Q: The target is 50S ribosomal protein L30 from Candidatus Woesearchaeota.

Target sequence: MAKKQKAQDQQVVGEDSTLKELRQKITDNKVVLGTERVLKALREQAVERVLVARNCPDQIRNDLVHYAALVNIPIITLGLNNEELGVFCKKNFFVSVLATQ

Starting minibinder sequence: GLSEEEKARIVKKIIEDFAEDFKKGPEYAKEFEKILKGAGSPEAVEKMLELDKKMLVKEYGLTPEEYERYLERIKRDQ

Folding the sequences together gives this model.
């Protein structure tokens, strides 16, 4: 199973694994939601990685890339748009940016 | 637009969802307390909508259009 993953990961499996890990982090209360809150966390706190919605605006994405690179934190673009990501996080509002801790 | 009754129901839901965020944020807590003391008056309802929009736009990066869609979702979902 694990060693055939490269071709199958290309199809969906990588995103499924990422979303499963994100769900666990949400349950453990180890996420930071929101652009400004994530930017602050990158400056002041341990951040495991940054995740952004498919439709995250370019200006916001570029800022995140800049600051995440300074602290060597990976950024992952999800296949979900900001409305869907908000629902995934169980929020009534849209979420474009989050960080796991 | 929204009727006064619709705004009041939306504000009730916003408070249920965000009261702790408003109480814990130094830049929001004073205004939130004034809003609660307004006891649901039309003025308090409008101030709550303004404070909620300020928080979601600033902290979570919503555009004004996205904030209106969020309000419509609250109105619909009850």
């Amino acid at each position: 199973m694990a060693k055939k993953q490269k071709a199958q990961d290309q199809q969906v499996v990588g995103e499924d694994s990422t979303l499963k890990e994100l769900r666990q982090k949400i349950t453990d209360n180890k996420v930071v939601l929101g652009t400004e809150r994530v930017l602050k966390a990158l400056r002041e706190q341990a951040v495991e990685r940054v995740l952004v919605a498919r439709n995250c605006p370019d200006q916001i994405r570029n800022d995140l890339v800049h600051y995440a690179a300074l602290v060597n934190i990976p950024i992952i673009t999800l296949g979900l748009n900001n409305e869907e990501l908000g629902v995934f996080c169980k929020k009534n509002f849209f979420v474009s940016v989050l960080a796991t801790q | 637009g929204l009727s006064e009754e619709e705004k009041a129901r939306i504000v009730k839901k916003i408070i249920e969802d965000f009261a702790e965020d408003f109480k814990k944020g130094p830049e929001y807590a004073k205004e939130f307390e004034k809003i609660l003391k307004g006891a649901g008056s039309p003025e308090a309802v409008e101030k709550m909508l303004e404070l909620d929009k300020k928080m979601l736009v600033k902290e979570y990066g919503l555009t004004p259009e996205e904030y209106e869609r969020y309000l419509e979702r609250i109105k619909r979902d009850q």

A: Every structure and outcome here comes from computation rather than from a measurement.

Q: How does the K58M/Y60F/E66N variant fare against the target compared with the starting sequence?

A: It is predicted to fare worse. The binder's Tyr60 lies against target Leu33, Gly34, Arg37 and Phe93 and hydrogen-bonds to Arg37, while its Glu66 bonds to target Asn82 and its Lys58 only grazes target Glu36. Phenylalanine drops the hydroxyl, and asparagine is shorter than glutamate and uncharged. Either could matter, but the variant has no reliable pose, and the three changes cannot be separated.

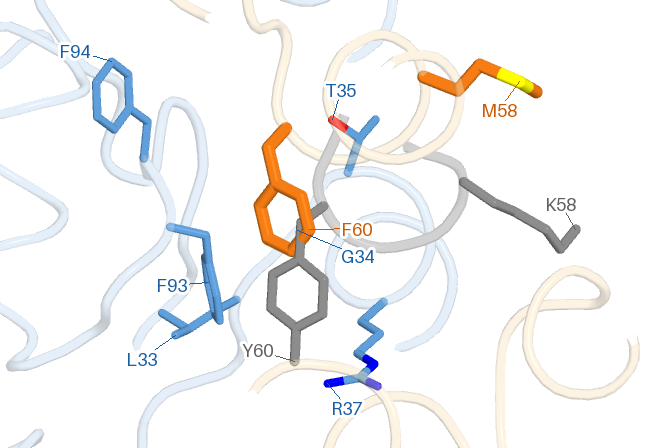
Y60F and K58M near target Leu33, Gly34, Arg37 and Phe93, with old side chains gray, new ones orange and target residues blue. These views use one predicted model apiece and draw its polar contacts as dashes; a bond that most other predictions lack is treated as absent in the text.

Q: What is the predicted binding consequence of L56E?

A: Decline. Leu56, in the binder's third helix, rests against Phe93 in a target loop. The new contacts are uncertain, but putting a carboxylate against an aromatic ring probably sacrifices hydrophobic packing and leaves a charge poorly hydrated.

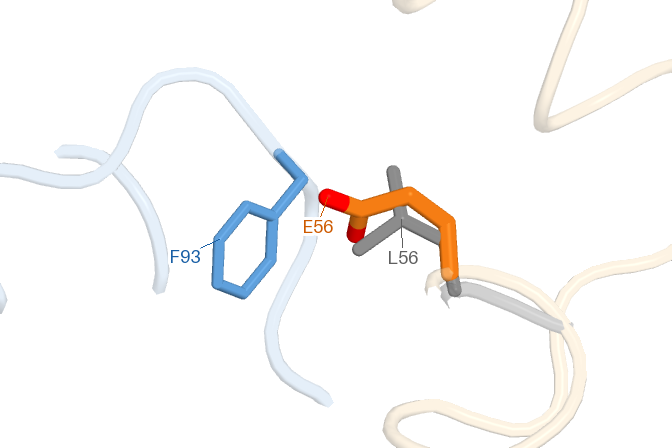
L56E beside target Phe93, overlaid on the earlier design's pose.

Q: Which binds more strongly, F18Q/E66Q or the parent sequence?

A: The parent, still the starting design, is predicted to. Binder Phe18 meets target Phe93, and binder Glu66 touches target Asn82 and Phe94. The two glutamines remove an aromatic ring and a charge at once, and the variant cannot be placed with confidence.

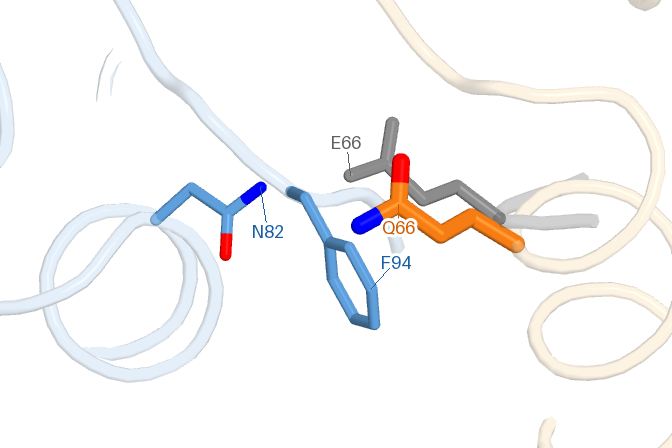
E66Q with target Asn82 and Phe94.

Q: True or false: E66Q alone changes binding very little.

A: False; predicted binding deteriorates. Glutamine is nearly the size of glutamate and can still hydrogen-bond, yet no dependable pose emerges. This suggests that the binder's contact with target Asn82 favors the carboxylate itself.

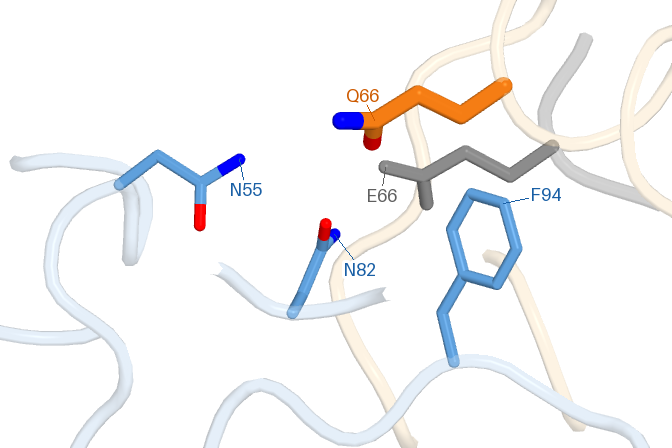
E66Q near target Asn55, Asn82 and Phe94.

Q: How does Y60M/E66Q compare with the parent sequence?

A: It fares worse in the prediction. Methionine lacks the ring and hydroxyl that binder Tyr60 brings to the patch around target Arg37, and where it would sit is unresolved. Since E66Q is unfavorable alone, the result says little about Y60M itself.

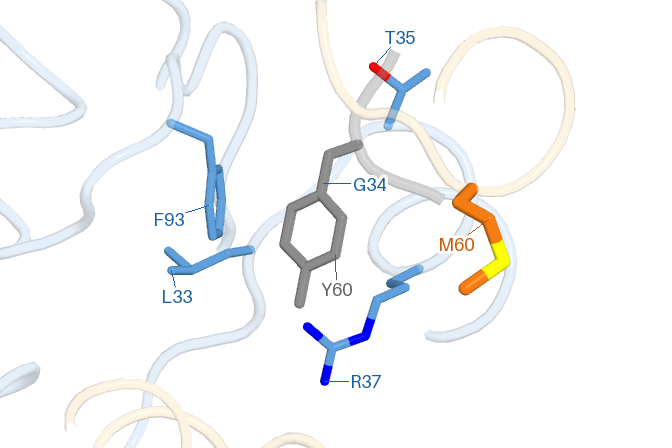
Y60M, overlaid on the earlier pose, among target Leu33, Gly34, Thr35, Arg37 and Phe93.

Q: What verdict describes the expected effect of L62M on binding?

A: Improvement. Leu62, in the loop between the binder's third and fourth helices, contacts target Phe93. Met62 lies against target Phe94 instead, and binder Tyr70 gains a contact with that ring too. The longer, unbranched side chain may fit this aromatic surface more easily. L62M joins the parent sequence.

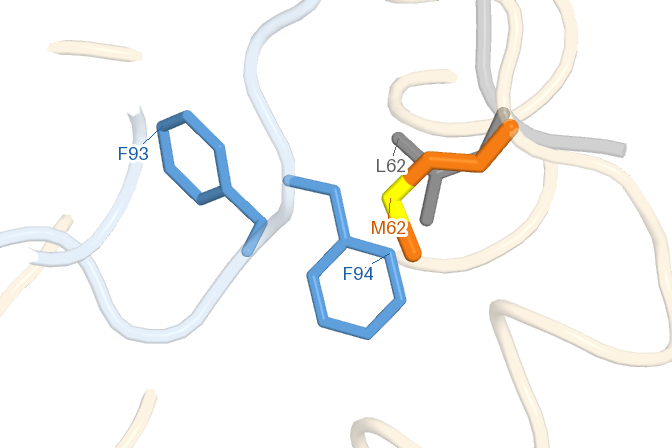
L62M beside target Phe93 and Phe94.

Q: Rank D17T against this new parent sequence: which binds more strongly?

A: The parent, by a wide predicted margin. Asp17, in the binder's first helix, only brushes target Lys91 and Asn92, and the variant has no trustworthy pose, so contacts do not explain so large a drop. Losing a negative charge near lysine could contribute, as could threonine's poor fit in helices.

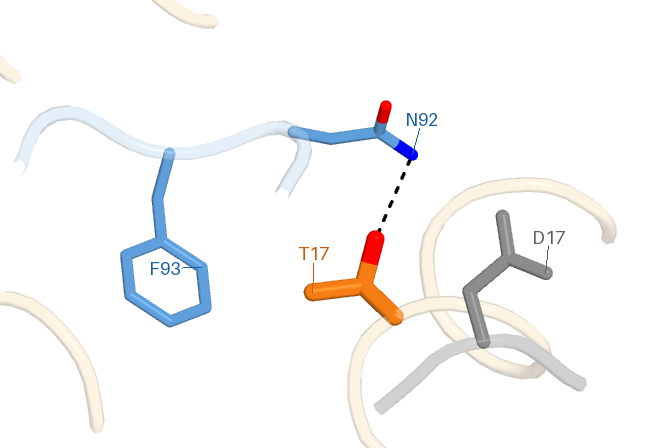
D17T near target Asn92 and Phe93.

Q: True or false: M55D/M62I makes little difference to binding.

A: False; modelled binding deteriorates sharply. Binder Met55 barely reaches target Arg37, whereas binder Met62 sits against target Phe94. Isoleucine branches near the backbone and may lack methionine's reach, while aspartate could unsettle the third helix. With the pose uncertain, neither can be singled out.

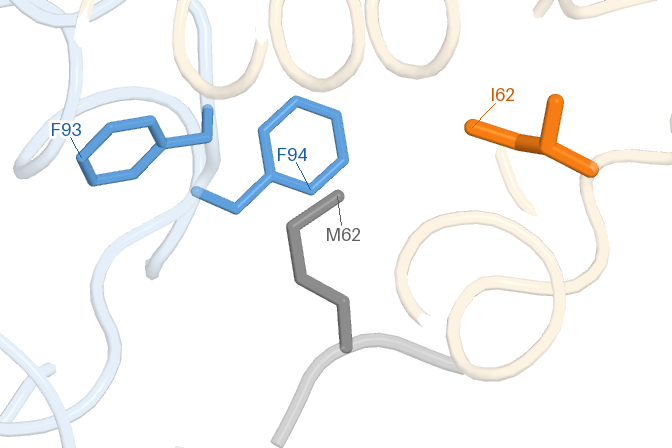
M62I by target Phe93 and Phe94, superimposed on the earlier pose.

Q: How does L56F/E59D fare?

A: Far worse, by prediction. Binder Leu56 contacts target Phe93, and the backbone of binder Glu59 hydrogen-bonds to that of target Thr35 and Glu36. The variant finds no clear placement. Phenylalanine may crowd the site, or aspartate, a weaker helix former, may disturb the backbone pairing.

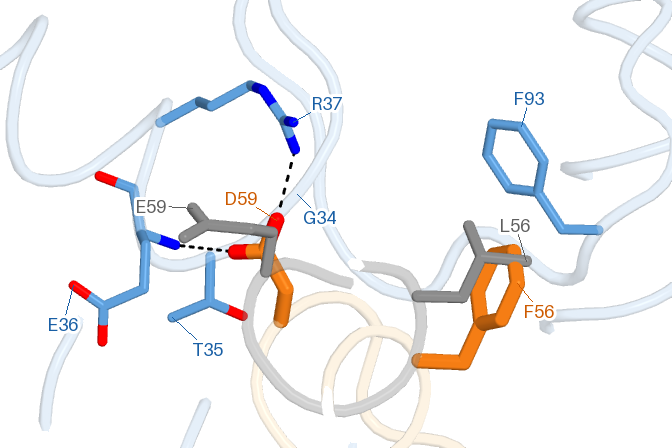
E59D and L56F with target Thr35, Glu36, Arg37 and Phe93.

Q: What is the computed binding consequence of F18M?

A: None. Binder Phe18 touches target Asn92 and Phe93, and Met18 keeps the Phe93 contact, so an aromatic ring seems dispensable here. The two rank about equally, and the parent sequence keeps Phe18.

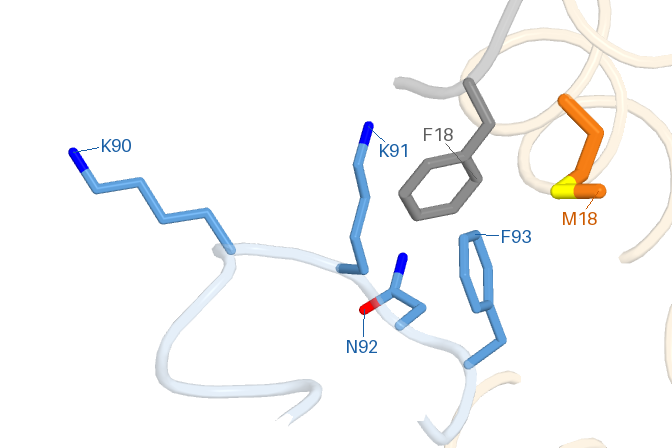
F18M alongside target Lys90, Lys91, Asn92 and Phe93.

Q: Which is the stronger binder, K58Q/D77Q or the parent sequence?

A: The variant appears stronger in the prediction. Binder position 58 skims target Glu36 before and after, and binder position 77 has no stable target contact either way. Elsewhere, binder Glu59 gains packing against target Arg37. The changed residues' own contacts do not explain the gain, which may be indirect. Both changes are carried forward.

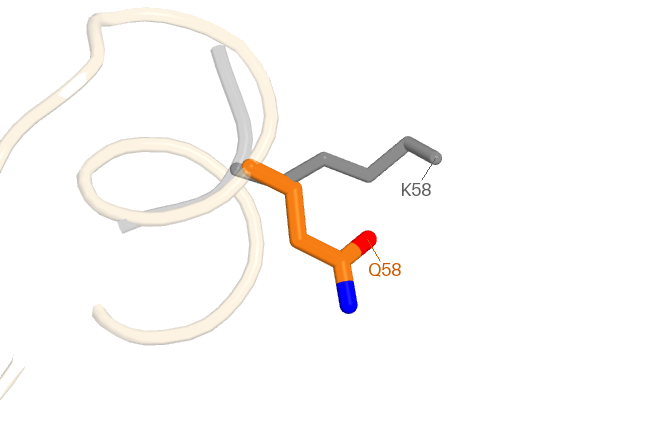
K58Q, with no target residue near enough to be drawn.

Q: True or false: E16L/E20N/Q58H leaves binding much as it is.

A: False; predicted binding falls steeply. Binder Glu16 hydrogen-bonds to target Asn92, which a leucine side chain cannot do. Binder position 20 loses a faint contact with target Asn29, and position 58 stays marginal to target Glu36. The binder's Asp21 gains a salt bridge to target Lys91, but its Lys13 and Glu59 lose packing on target Asn92 and Arg37, respectively. The losses plausibly outweigh that gain.

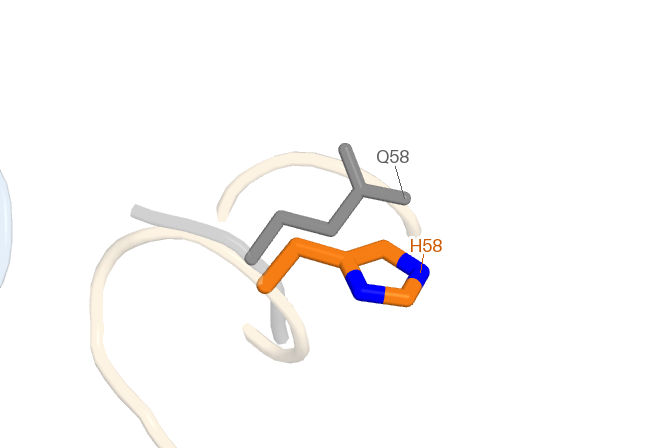
Q58H, with no target residue within drawing distance.

Q: How does F18N/G61Y/R69M fare against the parent sequence?

A: It is predicted to fare far better. In the binder's loop, Gly61 hardly reaches target Thr35, whereas Tyr61 packs against target Thr35, Glu36 and Ile60 and hydrogen-bonds to Glu36. Binder Asn18 and Met69 keep their predecessors' contacts with target Phe93 and Phe94, respectively.

Contacts along the first helix also shift. Binder Asp21 gains a backbone hydrogen bond to target Arg37, a salt bridge to Lys91 and packing on Phe93, while binder Lys13 loses its contact with target Asn92 and binder Asp17 those with target Lys91. The added tyrosine surface is an appealing explanation, but no variant isolates it. All three changes enter the parent sequence.

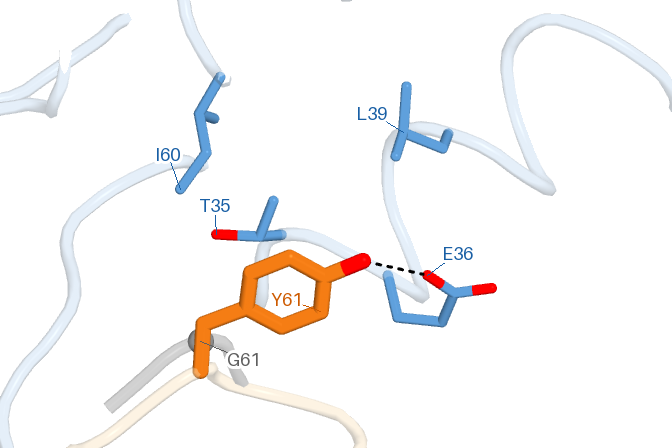
G61Y with target Thr35, Glu36, Leu39 and Ile60.

Q: Give a verdict on the predicted effect of E66L on binding.

A: Decline, and a large one. Binder Glu66 still bonds to target Asn82 and leans on target Phe94. Leucine could offer packing but no side-chain hydrogen bond, which may be why no convincing pose results.

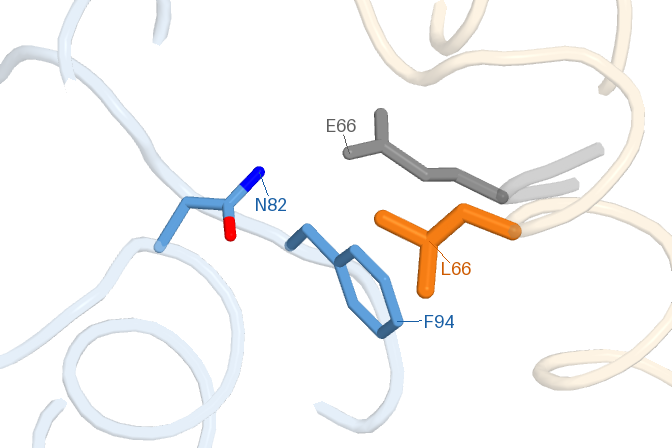
E66L near target Asn82 and Phe94, overlaid on the earlier pose.

Q: How does K24E/Y61W/Q77T rank against the parent sequence?

A: The parent is expected to bind far more strongly. Two hydrogen bonds disappear, from binder Lys24 to target Asn29 and from binder Gln77 to target Asn92. Trp61 keeps the tyrosine's contacts and adds target Leu39, and binder Asn18 gains a bond to target Asn92, but binder Glu59 and Met62 lose packing on target Glu36 and Phe93, respectively. The lost bonds or a loop displaced by the larger ring could be responsible.

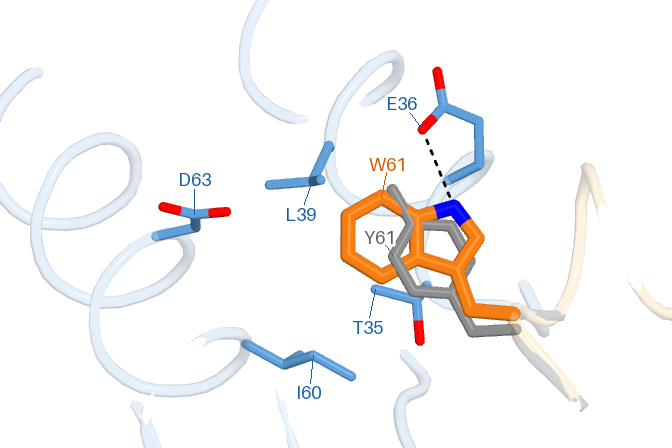
Y61W among target Thr35, Glu36, Leu39, Ile60 and Asp63.

Q: True or false: K24S/M62Y changes binding very little.

A: False; computed binding deteriorates greatly. Binder Ser24 loses lysine's bond to target Asn29 and only grazes target Arg37. Binder Tyr62 packs against target Phe94 and bonds to its backbone, but gives up the contact that Met62 has with target Phe93 in this parent. Binder Gln77 also loses its bond to target Asn92. The new hydrogen bond apparently does not compensate, though either change could be at fault.

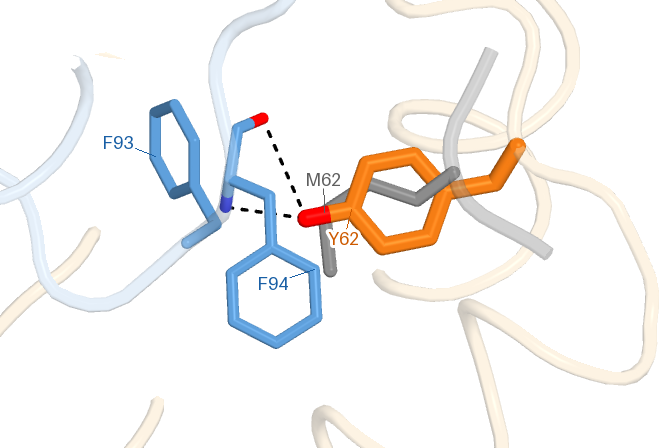
M62Y beside target Phe93 and Phe94.

Q: Briefly, how does E59S fare?

A: Far worse, according to the prediction. Binder Glu59 pairs its backbone with target Thr35 and Glu36, packs against Glu36 and forms a salt bridge with target Arg37. Serine could in principle keep the backbone bonds, yet its placement is uncertain, suggesting that glutamate's length, charge or helix preference matters.

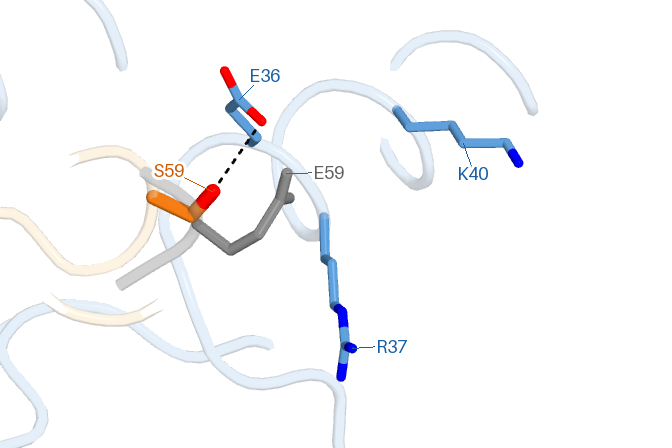
E59S near target Glu36, Arg37 and Lys40.

Q: What does E66M do to predicted binding?

A: Decline, again large. Methionine is long and flexible but cannot reproduce glutamate's bond to target Asn82, and no reliable pose is found. With glutamine and leucine also unfavorable as single changes, the carboxylate is the likeliest requirement.

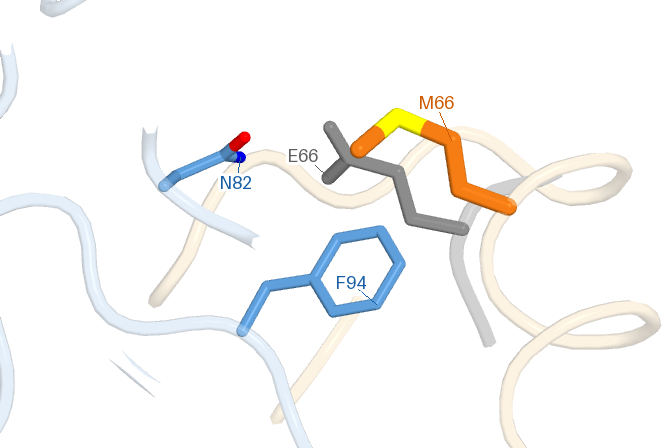
E66M by target Asn82 and Phe94, superimposed on the earlier pose.

Q: Which binds more strongly, L56W or the parent sequence?

A: The parent, and the predicted gap is large. Binder Leu56 fits against target Phe93, while the tryptophan variant cannot be positioned with confidence. Its much larger ring probably does not fit, so hydrophobicity alone seems insufficient.

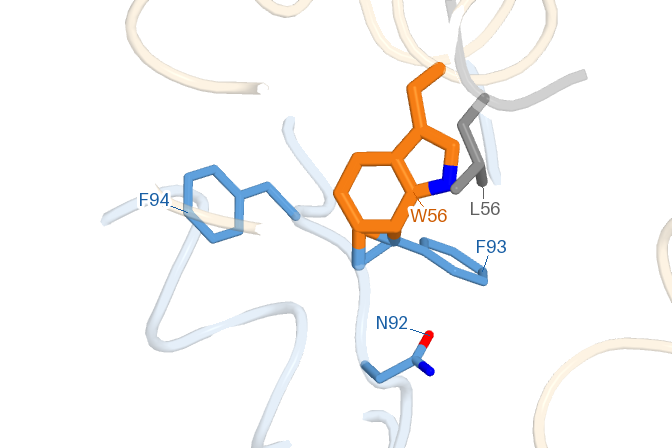
L56W with target Asn92, Phe93 and Phe94.

Q: Which design is best overall?

A: The one combining F18N/K58Q/G61Y/L62M/R69M/D77Q. It has a confidently modelled interface and is predicted to bind far better than the start.

Its sequence is: GLSEEEKARIVKKIIEDNAEDFKKGPEYAKEFEKILKGAGSPEAVEKMLELDKKMLVQEYYMTPEEYEMYLERIKRQQ

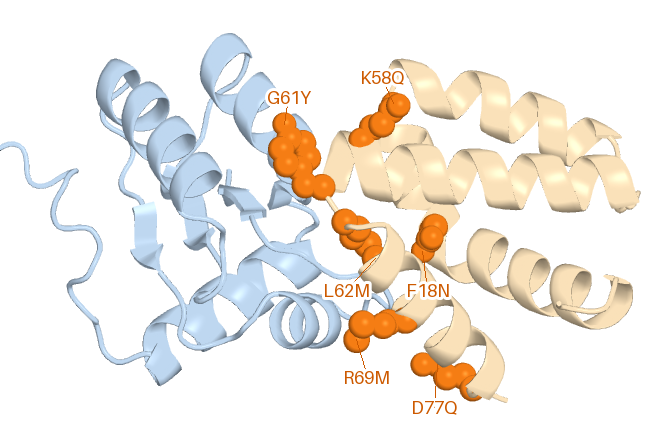
The whole final complex, with the target pale blue, the binder pale orange and side chains that differ from the start as orange spheres.

Q: What does this target want from a binder?

A: The predictions favor a close, largely hydrophobic cover over target Phe93 and Phe94, supplied by binder Leu56, Tyr60, Met62, Met69 and Tyr70. Leucine suits position 56 and flexible methionine suits 62, while binder position 18 is more tolerant. The best design also extends Tyr61 toward target Thr35, Glu36 and Ile60.

Around that core, they favor binder Glu66 bonding to target Asn82, and binder Glu59 pairing with the target backbone at Thr35 and Glu36 and with the charge of Arg37. The binder's Asp21 and Arg73 form salt bridges to target Lys91 and Glu83, and its Lys24 and Gln77 bond to target Asn29 and Asn92, though none of these four is tested alone.

The predictions disfavor glutamate or tryptophan at binder position 56, threonine at 17, serine at 59 and every tested replacement of Glu66. Isoleucine or tyrosine at 62, tryptophan at 61 and replacements of Tyr60 or Lys24 also merit caution, although they appear only alongside other changes.